# Editing an antibody Fv against a bacterial cytochrome c

The target is cytochrome c from a Verrucomicrobiota bacterium, possibly a single domain of it. All structures and changes in binding here come from calculation, not experiment.

Target sequence: MMLRWQVTESVLLMALILGSCSKPREDSASTAGEPTTHAGETIFQTRCFVCHGREGQGNGPASTGLGAPVRDLTSPSWQDSASDETIRSVIRNGAQAVGGSAAMTPNRDLSDGQVESLVRYIRTLRRR

Starting Fv: VH: DVQLQESGPGLVKPSQSLSLTCSVTGYSIAGNYPWNWIRQFPGNKLEWMGYIFSGGITVYNPSLKNRVSITRDTSKNQFFLKLNSVTAEDTARYYCTRMGPGDDYWGQGTLVTVSA VL: DIVMTQSQKFMSTSVGDRVSITCKASQNVKKFVAWYQQKPGQSPKLLIYSASRRYTGVPDRFTGSGSGTDFTLTINNMKSEDLADYFCQQYRYVPYTFGAGTKLELK

Predicted starting complex, target first:
């Protein structure tokens, strides 16, 4: 009782002192589900293009050496069938986590906001 | 806070190989970014030489006719340029960079002179 | 290889002028064009990417325009610190290629 009480009060006092919210990291700016595509385009054009190509057609400079075809992100049939959740999971965890190629490696350094912006940018690649 | 620094010999004899090191701080070269070599000739012409990407994937300028090799040592956070069979026309300032849309990280550049 | 042509090697200008530097691609590069500034003794610095987007910290007097094959970097209200070499660069296709540069000089 005394030991539990003292530990409980110390934890509560530490929590109250830390209860002043530190500013969240800028990567947690998930504002109202209105994702911009600017950050996503920048991420895509700095890292994803190597395999997917500048326009997302799966024809990037390194696409031919991977042992499996690279997804054409512009395909209307793929765009219409792929859920946002599946795309988020592939970006964050890599394609092998969903039965795809190990050549698409995880992007666990991206914040939730960055991943959402990248999903929105990928949606803009759809051919009419 | 990403910083790049080139190092290597400033003078190389014709027919030998040019070898340069780029030392990177503030970001791991094992991550999902391409790390480039670019050179600038006398008269200011810029030439992209190639990059190394995640997993050791390389992409080269075809005009270098397989004389170029880019490698890395992720444990030292360094990547390397080797250019074989050099001539006086390879005299240039060599930069290592992480460049791209929205990226602008360059070393100071190192002058390499090819002379007998 | 895609040739990026900057037809004027030199441009004479004065402080306060509006300066336009042009660049033509030999093939359609869509908006995959960057502009770099280089001052003596320095590495190139990114000004514009995606044809018209300013890099972080670049003053708004620098604007980029164009798409396809014809591109322009415009400097409004030219300042003495803007005297430099300016290079366009396409990055749609490997090899990435640069223009030969345009040097801004004082009249």
């Amino acid at each position: 009782m005394m030991l539990r009480w003292q530990v409980t009060e110390s934890v509560l006092l530490m929590a109250l002192i830390l209860g002043s919210c530190s500013k969240p990291r800028e990567d947690s700016a998930s504002t109202a589900g209105e994702p911009t595509t600017h950050a996503g385009e920048t991420i895509f054009q700095t890292r994803c293009f190597v395999c997917h190509g500048r326009e997302g057609q799966g024809n990037g400079p390194a696409s031919t050496g991977l042992g499996a075809p690279v997804r054409d992100l512009t395909s209307p049939s793929w765009q219409d069938s792929a859920s946002d959740e599946t795309i988020r999971s592939v970006i964050r965890n890599g394609a092998q986590a969903v039965g795809g190629s190990a050549a698409m490696t995880p992007n666990r350094d991206l914040s939730d906001g960055q991943v959402e912006s990248l999903v929105r940018y990928i949606r803009t690649l759809r051919r009419r | 806070d990403v910083q790049l620094q080139e190092s290597g010999p400033g003078l190389v004899k014709p027919s030998q190989s040019l070898s340069l090191t780029c030392s990177v701080t503030g970001y791991s070269i094992a991550g999902n970014y391409p790390w480039n070599w670019i050179r600038q000739f006398p008269g200011n012409k810029l030439e992209w030489m190639g990059y190394i990407f995640s997993g050791g994937i390389t992409v080269y300028n075809p005009s270098l006719k397989n004389r170029v090799s880019i490698t890395r040592d992720t444990s030292k956070n360094q990547f390397f340029l080797k250019l074989n069979s050099v001539t006086a026309e390879d005299t240039a300032r060599y930069y290592c960079t992480r460049m791209g849309p929205g990226d602008d990280y360059w070393g100071q550049g190192t002058l390499v002179t090819v002379s007998a | 290889d895609i040739v990026m042509t900057q037809s004027q090697k030199f441009m004479s200008t004065s402080v306060g002028d509006r300066v336009s530097i042009t660049c033509k691609a030999s093939q359609n590069v869509k908006k995959f064009v960057a502009w770099y500034q280089q001052k003596p003794g320095q590495s190139p610095k990114l000004l514009i990417y995606s044809a018209s987007r300013r890099y972080t910290g670049v003053p708004d007097r620098f604007t980029g325009s164009g798409s396809g094959t014809d591109f322009t970097l415009t400097i409004n209200n030219m300042k003495s610190e803007d005297l430099a070499d300016y290079f366009c660069q396409q990055y749609r296709y490997v090899p990435y290629t640069f223009g030969a540069g345009t040097k801004l000089e004082l009249k």

Numbering is sequential along each chain, and binder residues are labelled heavy or light.

In the starting model, heavy Asn32 and Tyr33 meet target Arg47, while heavy Pro34, Tyr51 and Phe53 cover a hydrophobic patch at target Phe49 and Val50. Light Phe32 and Tyr91 lie against target Arg54, and light Lys30 and Arg92 pair with target Glu55. Each design edits the best one so far, the incumbent, and is compared with it.

## Design 1

Heavy G100F is predicted to be neutral. The CDR-H3 glycine has no steady contact, and although the pose shifts, the new ring only grazes target Arg54. The starting design remains the incumbent.

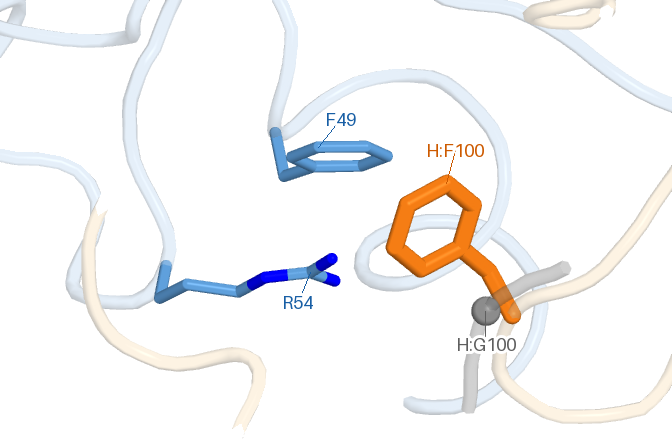
Heavy G100F near target Phe49 and Arg54, with the old side chain gray, the new one orange and target residues blue. Each close-up shows one of several predicted models, with close polar atoms joined by dashes; the discussion ignores those that don't recur across predictions.

## Design 2

Light Y91D, in CDR-L3, is expected to enhance affinity. Aspartate keeps the tyrosine's packing and backbone hydrogen bond with target Arg54 and adds a salt bridge to it. Pairing that positive charge is the likely source of the gain. This becomes the incumbent.

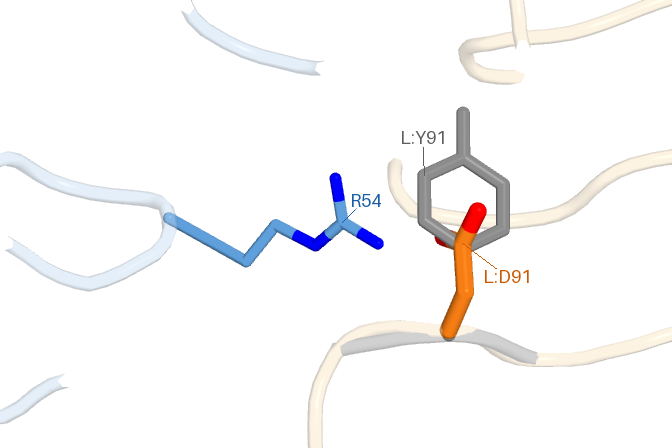
Light Y91D beside target Arg54.

## Design 3

Heavy N32K is predicted to be tolerated, without improvement. The CDR-H1 asparagine hydrogen-bonds to target Arg47, Thr105, Pro106 and Asn107. Lysine concentrates its hydrogen bonding on Thr105 and packs against Arg47 and Asn107, apparently an even exchange. The incumbent stands.

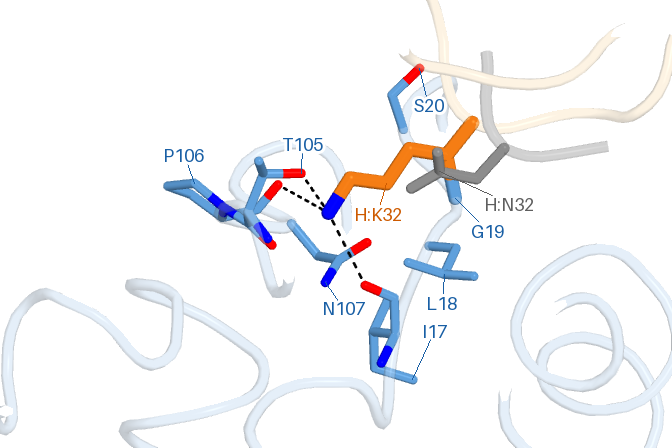
Heavy N32K with target Thr105, Pro106 and Asn107.

## Design 4

Together, heavy Y51R, light R53N and light D91N are strongly disfavored by the calculation. No reliable pose emerges, so the new contacts are unknown. The edits put a charge where tyrosine touched target Val50, shorten the partner of target His38, and remove the acid facing target Arg54. Any could contribute, and none is kept.

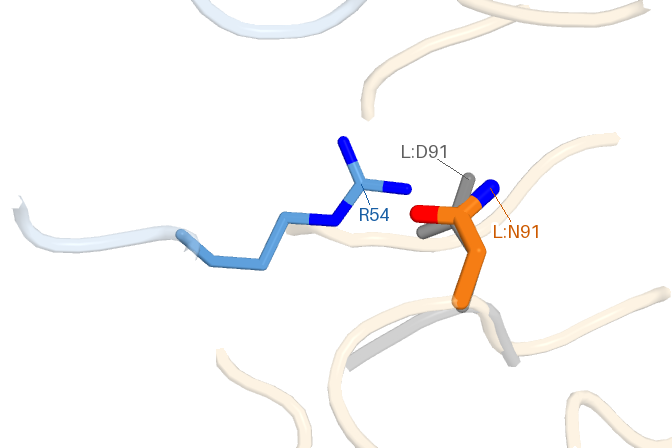
Light D91N with target Arg54.

## Design 5

Heavy N32G, Y33I and Y51I are predicted to be deleterious as a set. Heavy Ile51 still touches target Val50, but heavy Gly32 gives up the bonds to the target's Thr105–Asn107 loop, and heavy Ile33 lacks the tyrosine's hydrogen bond to target Arg47. Lost polar contacts plausibly explain the decline. The incumbent is unchanged.

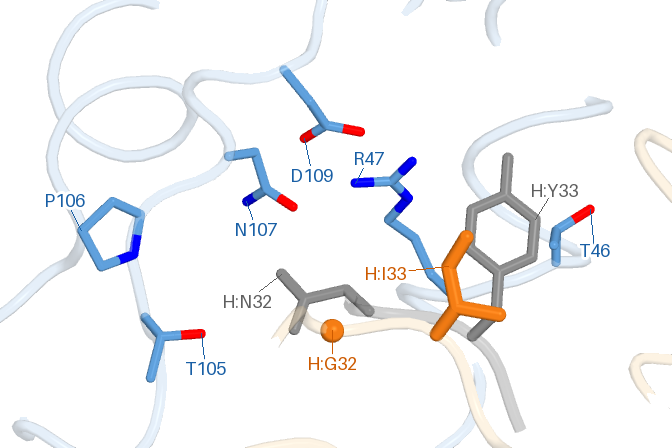
Heavy N32G and Y33I near target Thr46, Arg47 and Thr105–Asn107.

## Design 6

The calculation favors heavy Y51F with heavy P101G. Without its hydroxyl, the CDR-H2 ring retains target Val50 and also contacts Pro61. Glycine trades the proline's packing on target Gln45 for faint contacts nearby, and heavy Asp103 now reaches target Thr46. A less polar ring or a more flexible CDR-H3 could be responsible. Both edits carry forward.

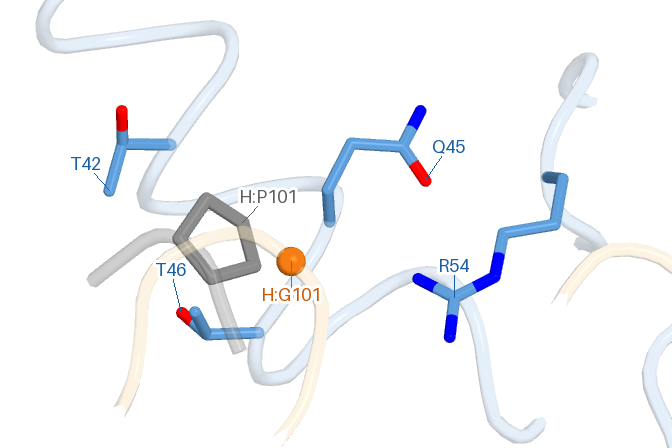
Heavy P101G with target Thr42, Gln45, Thr46 and Arg54.

## Design 7

Heavy N32W with heavy D103T is expected to reduce affinity. Threonine touches target Thr46 as aspartate did. Tryptophan keeps the bond to the target Pro106 backbone but loses those to Thr105 and Asn107. Heavy Tyr33 also lets go of target Arg47, and heavy Tyr27 of target Asp109, suggesting that the bulky ring disturbs CDR-H1. Neither edit is retained.

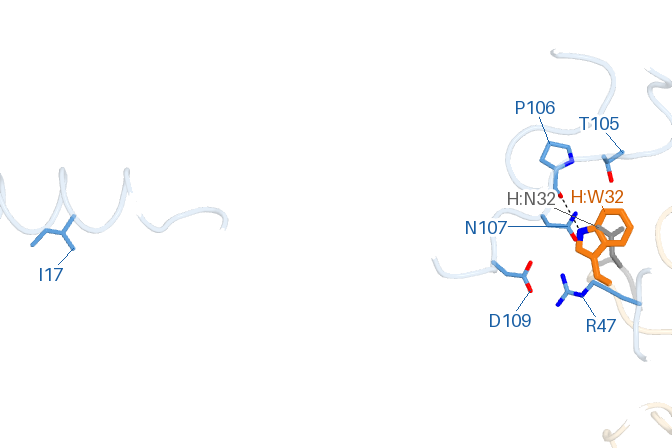
Heavy N32W among target Arg47, Thr105, Pro106, Asn107 and Asp109.

## Design 8

Heavy Y33K plus heavy F51R is predicted to be severely damaging. The complex cannot be modelled with confidence. Positive charges replace rings that lay against target Arg47 and Val50, so repulsion and charge burial are both possible. Heavy Arg51 is shared with Design 4, making it a suspect, though it is never tested alone. The incumbent stays.

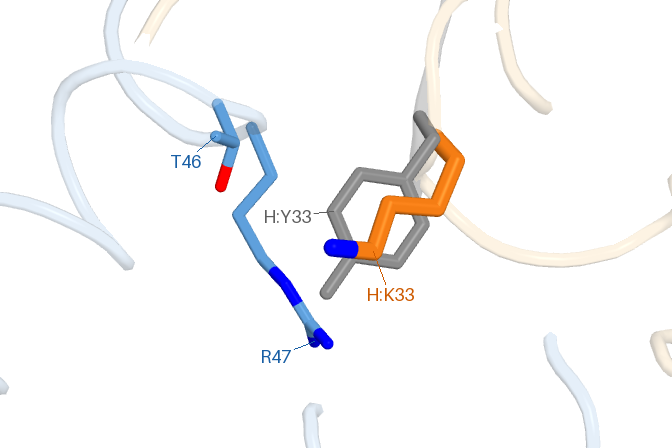
Heavy Y33K, superimposed on the incumbent's pose, near target Thr46 and Arg47.

## Design 9

The combination of heavy F53L, heavy I57L and light F32W is disfavored by the calculation. The leucines preserve contact with target Val50, Ala62 and Leu66. Tryptophan stays on target Arg54 and hydrogen-bonds to Glu55, but the salt bridge from light Lys30 to Glu55 disappears, as does heavy Pro34's contact with target Phe49. Those losses may outweigh the new bond, and the edits are dropped.

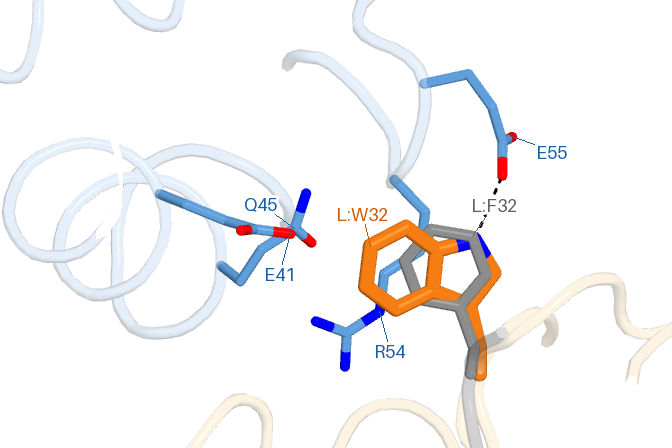
Light F32W with target Gln45, Arg54 and Glu55.

## Design 10

Heavy N32K, G100F and G102I are jointly predicted to be beneficial. In a shifted pose, heavy Lys32 bonds to the target Thr105 backbone, and heavy Phe100 now rests on target Phe49. Heavy Ile102, replacing a glycine that hardly reached the target, packs against target Thr42 and makes a backbone hydrogen bond to Thr46.

Fuller CDR-H3 packing probably helps. The first two edits were individually neutral on earlier backgrounds, but that does not establish G102I as the sole cause. All three enter the incumbent.

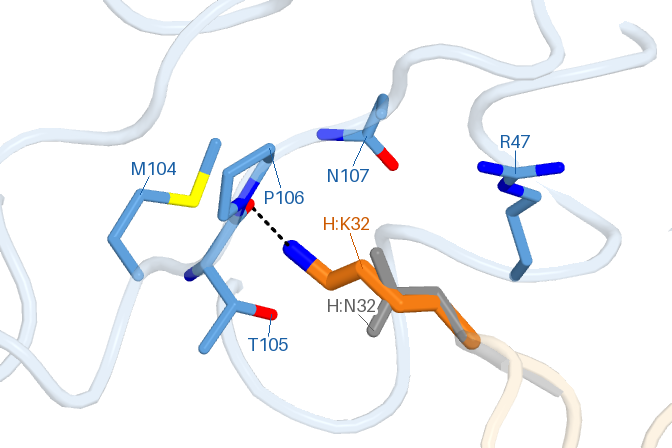
Heavy N32K near target Arg47 and Thr105–Asn107, with the previous binder superimposed on the new pose.

## Design 11

For light R53Y, the predicted effect is neutral. The CDR-L2 arginine packs against and hydrogen-bonds to target His38. As the pose adjusts, tyrosine keeps the packing but bonds to target Glu41 instead, seemingly an equivalent arrangement. The incumbent keeps arginine.

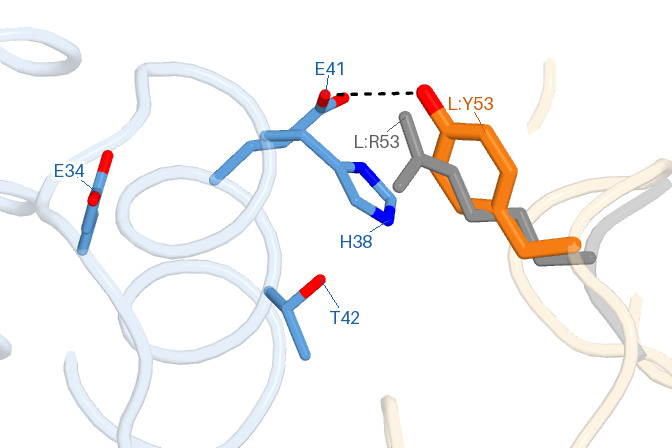
Light R53Y beside target His38 and Glu41.

## Design 12

Affinity is expected to fall with heavy F53W and light D91L. The pose moves, and tryptophan retains target Val50 but loses Cys51. Leucine keeps the backbone hydrogen bond to target Arg54 but cannot form the salt bridge. This fits the value of an acid inferred from Design 2, though the tryptophan may share the blame. Both edits are discarded.

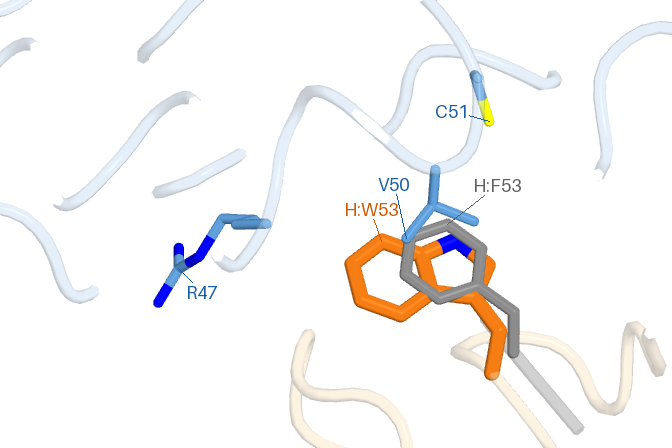
Heavy F53W with target Arg47, Val50 and Cys51.

## Design 13

Light F32D with light R92M is predicted to be highly deleterious. Aspartate touches target Arg54 without forming a salt bridge and loses the ring's contact with Gln45. Methionine gives up the arginine's salt bridge to target Glu55, and in the altered pose light Lys31 parts from target Glu41. Losing these charge pairs likely matters. The incumbent holds.

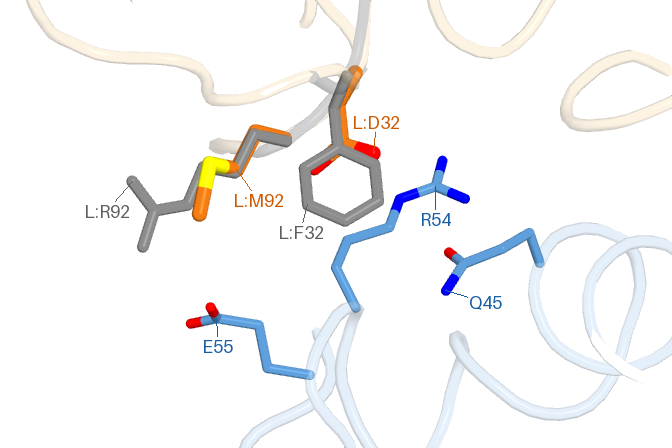
Light F32D and R92M near target Gln45, Arg54 and Glu55.

## Design 14

The calculation disfavors heavy F51Y, heavy I102G and light F32Y together. The pose shifts, and heavy Tyr51 still contacts target Val50. Light Tyr32 gains hydrogen bonds to target Glu55 and the Arg54 backbone but leaves Gln45. Heavy Gly102 loses the isoleucine's hold on target Thr42 and Thr46, a plausible but unisolated cost. None is adopted.

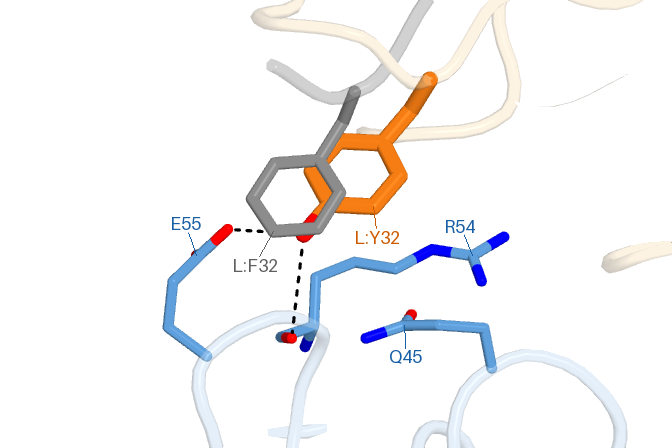
Light F32Y with target Gln45, Arg54 and Glu55.

## The final design

Design 10 is the best overall, carrying heavy N32K, Y51F, G100F, P101G and G102I, plus light Y91D. Its interface is modelled confidently, and it is predicted to bind far better than the start.

Final Fv: VH: DVQLQESGPGLVKPSQSLSLTCSVTGYSIAGKYPWNWIRQFPGNKLEWMGFIFSGGITVYNPSLKNRVSITRDTSKNQFFLKLNSVTAEDTARYYCTRMFGIDDYWGQGTLVTVSA VL: DIVMTQSQKFMSTSVGDRVSITCKASQNVKKFVAWYQQKPGQSPKLLIYSASRRYTGVPDRFTGSGSGTDFTLTINNMKSEDLADYFCQQDRYVPYTFGAGTKLELK

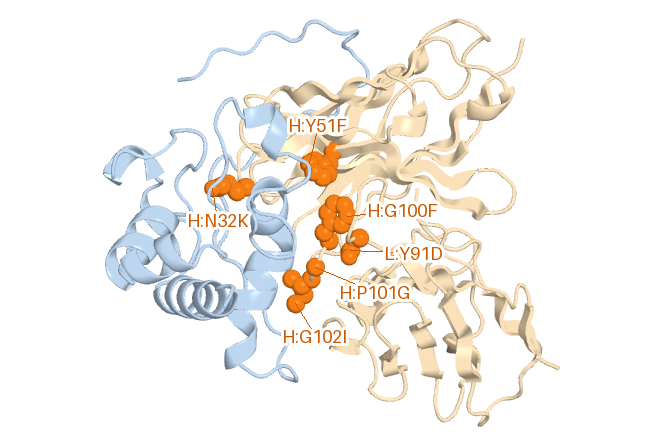
The final complex, with the target pale blue, the binder pale orange and side chains that differ from the start as orange spheres.

## What this target wants

The predictions favor complementary charges on the light chain: Asp91 for target Arg54, the clearest single gain, with Lys30 and Arg92 for target Glu55 and Lys31 for target Glu41. Light Phe32 supplies packing, and light position 53 accepts arginine or tyrosine.

On the heavy chain, they favor hydrophobic coverage, with Phe51, Phe53 and Phe100 on target Phe49–Cys51, and Ile102 against target Thr42 beside a flexible Gly101. Heavy Tyr33 bonds to target Arg47, while heavy position 32 suits a polar side chain, asparagine or lysine, facing target Thr105–Asn107.

They argue against arginine at heavy 51, tryptophan at heavy 32, heavy 53 or light 32, replacing heavy Tyr33, and removing the light chain's salt bridges. These warnings come from combined edits, so each position's share remains uncertain.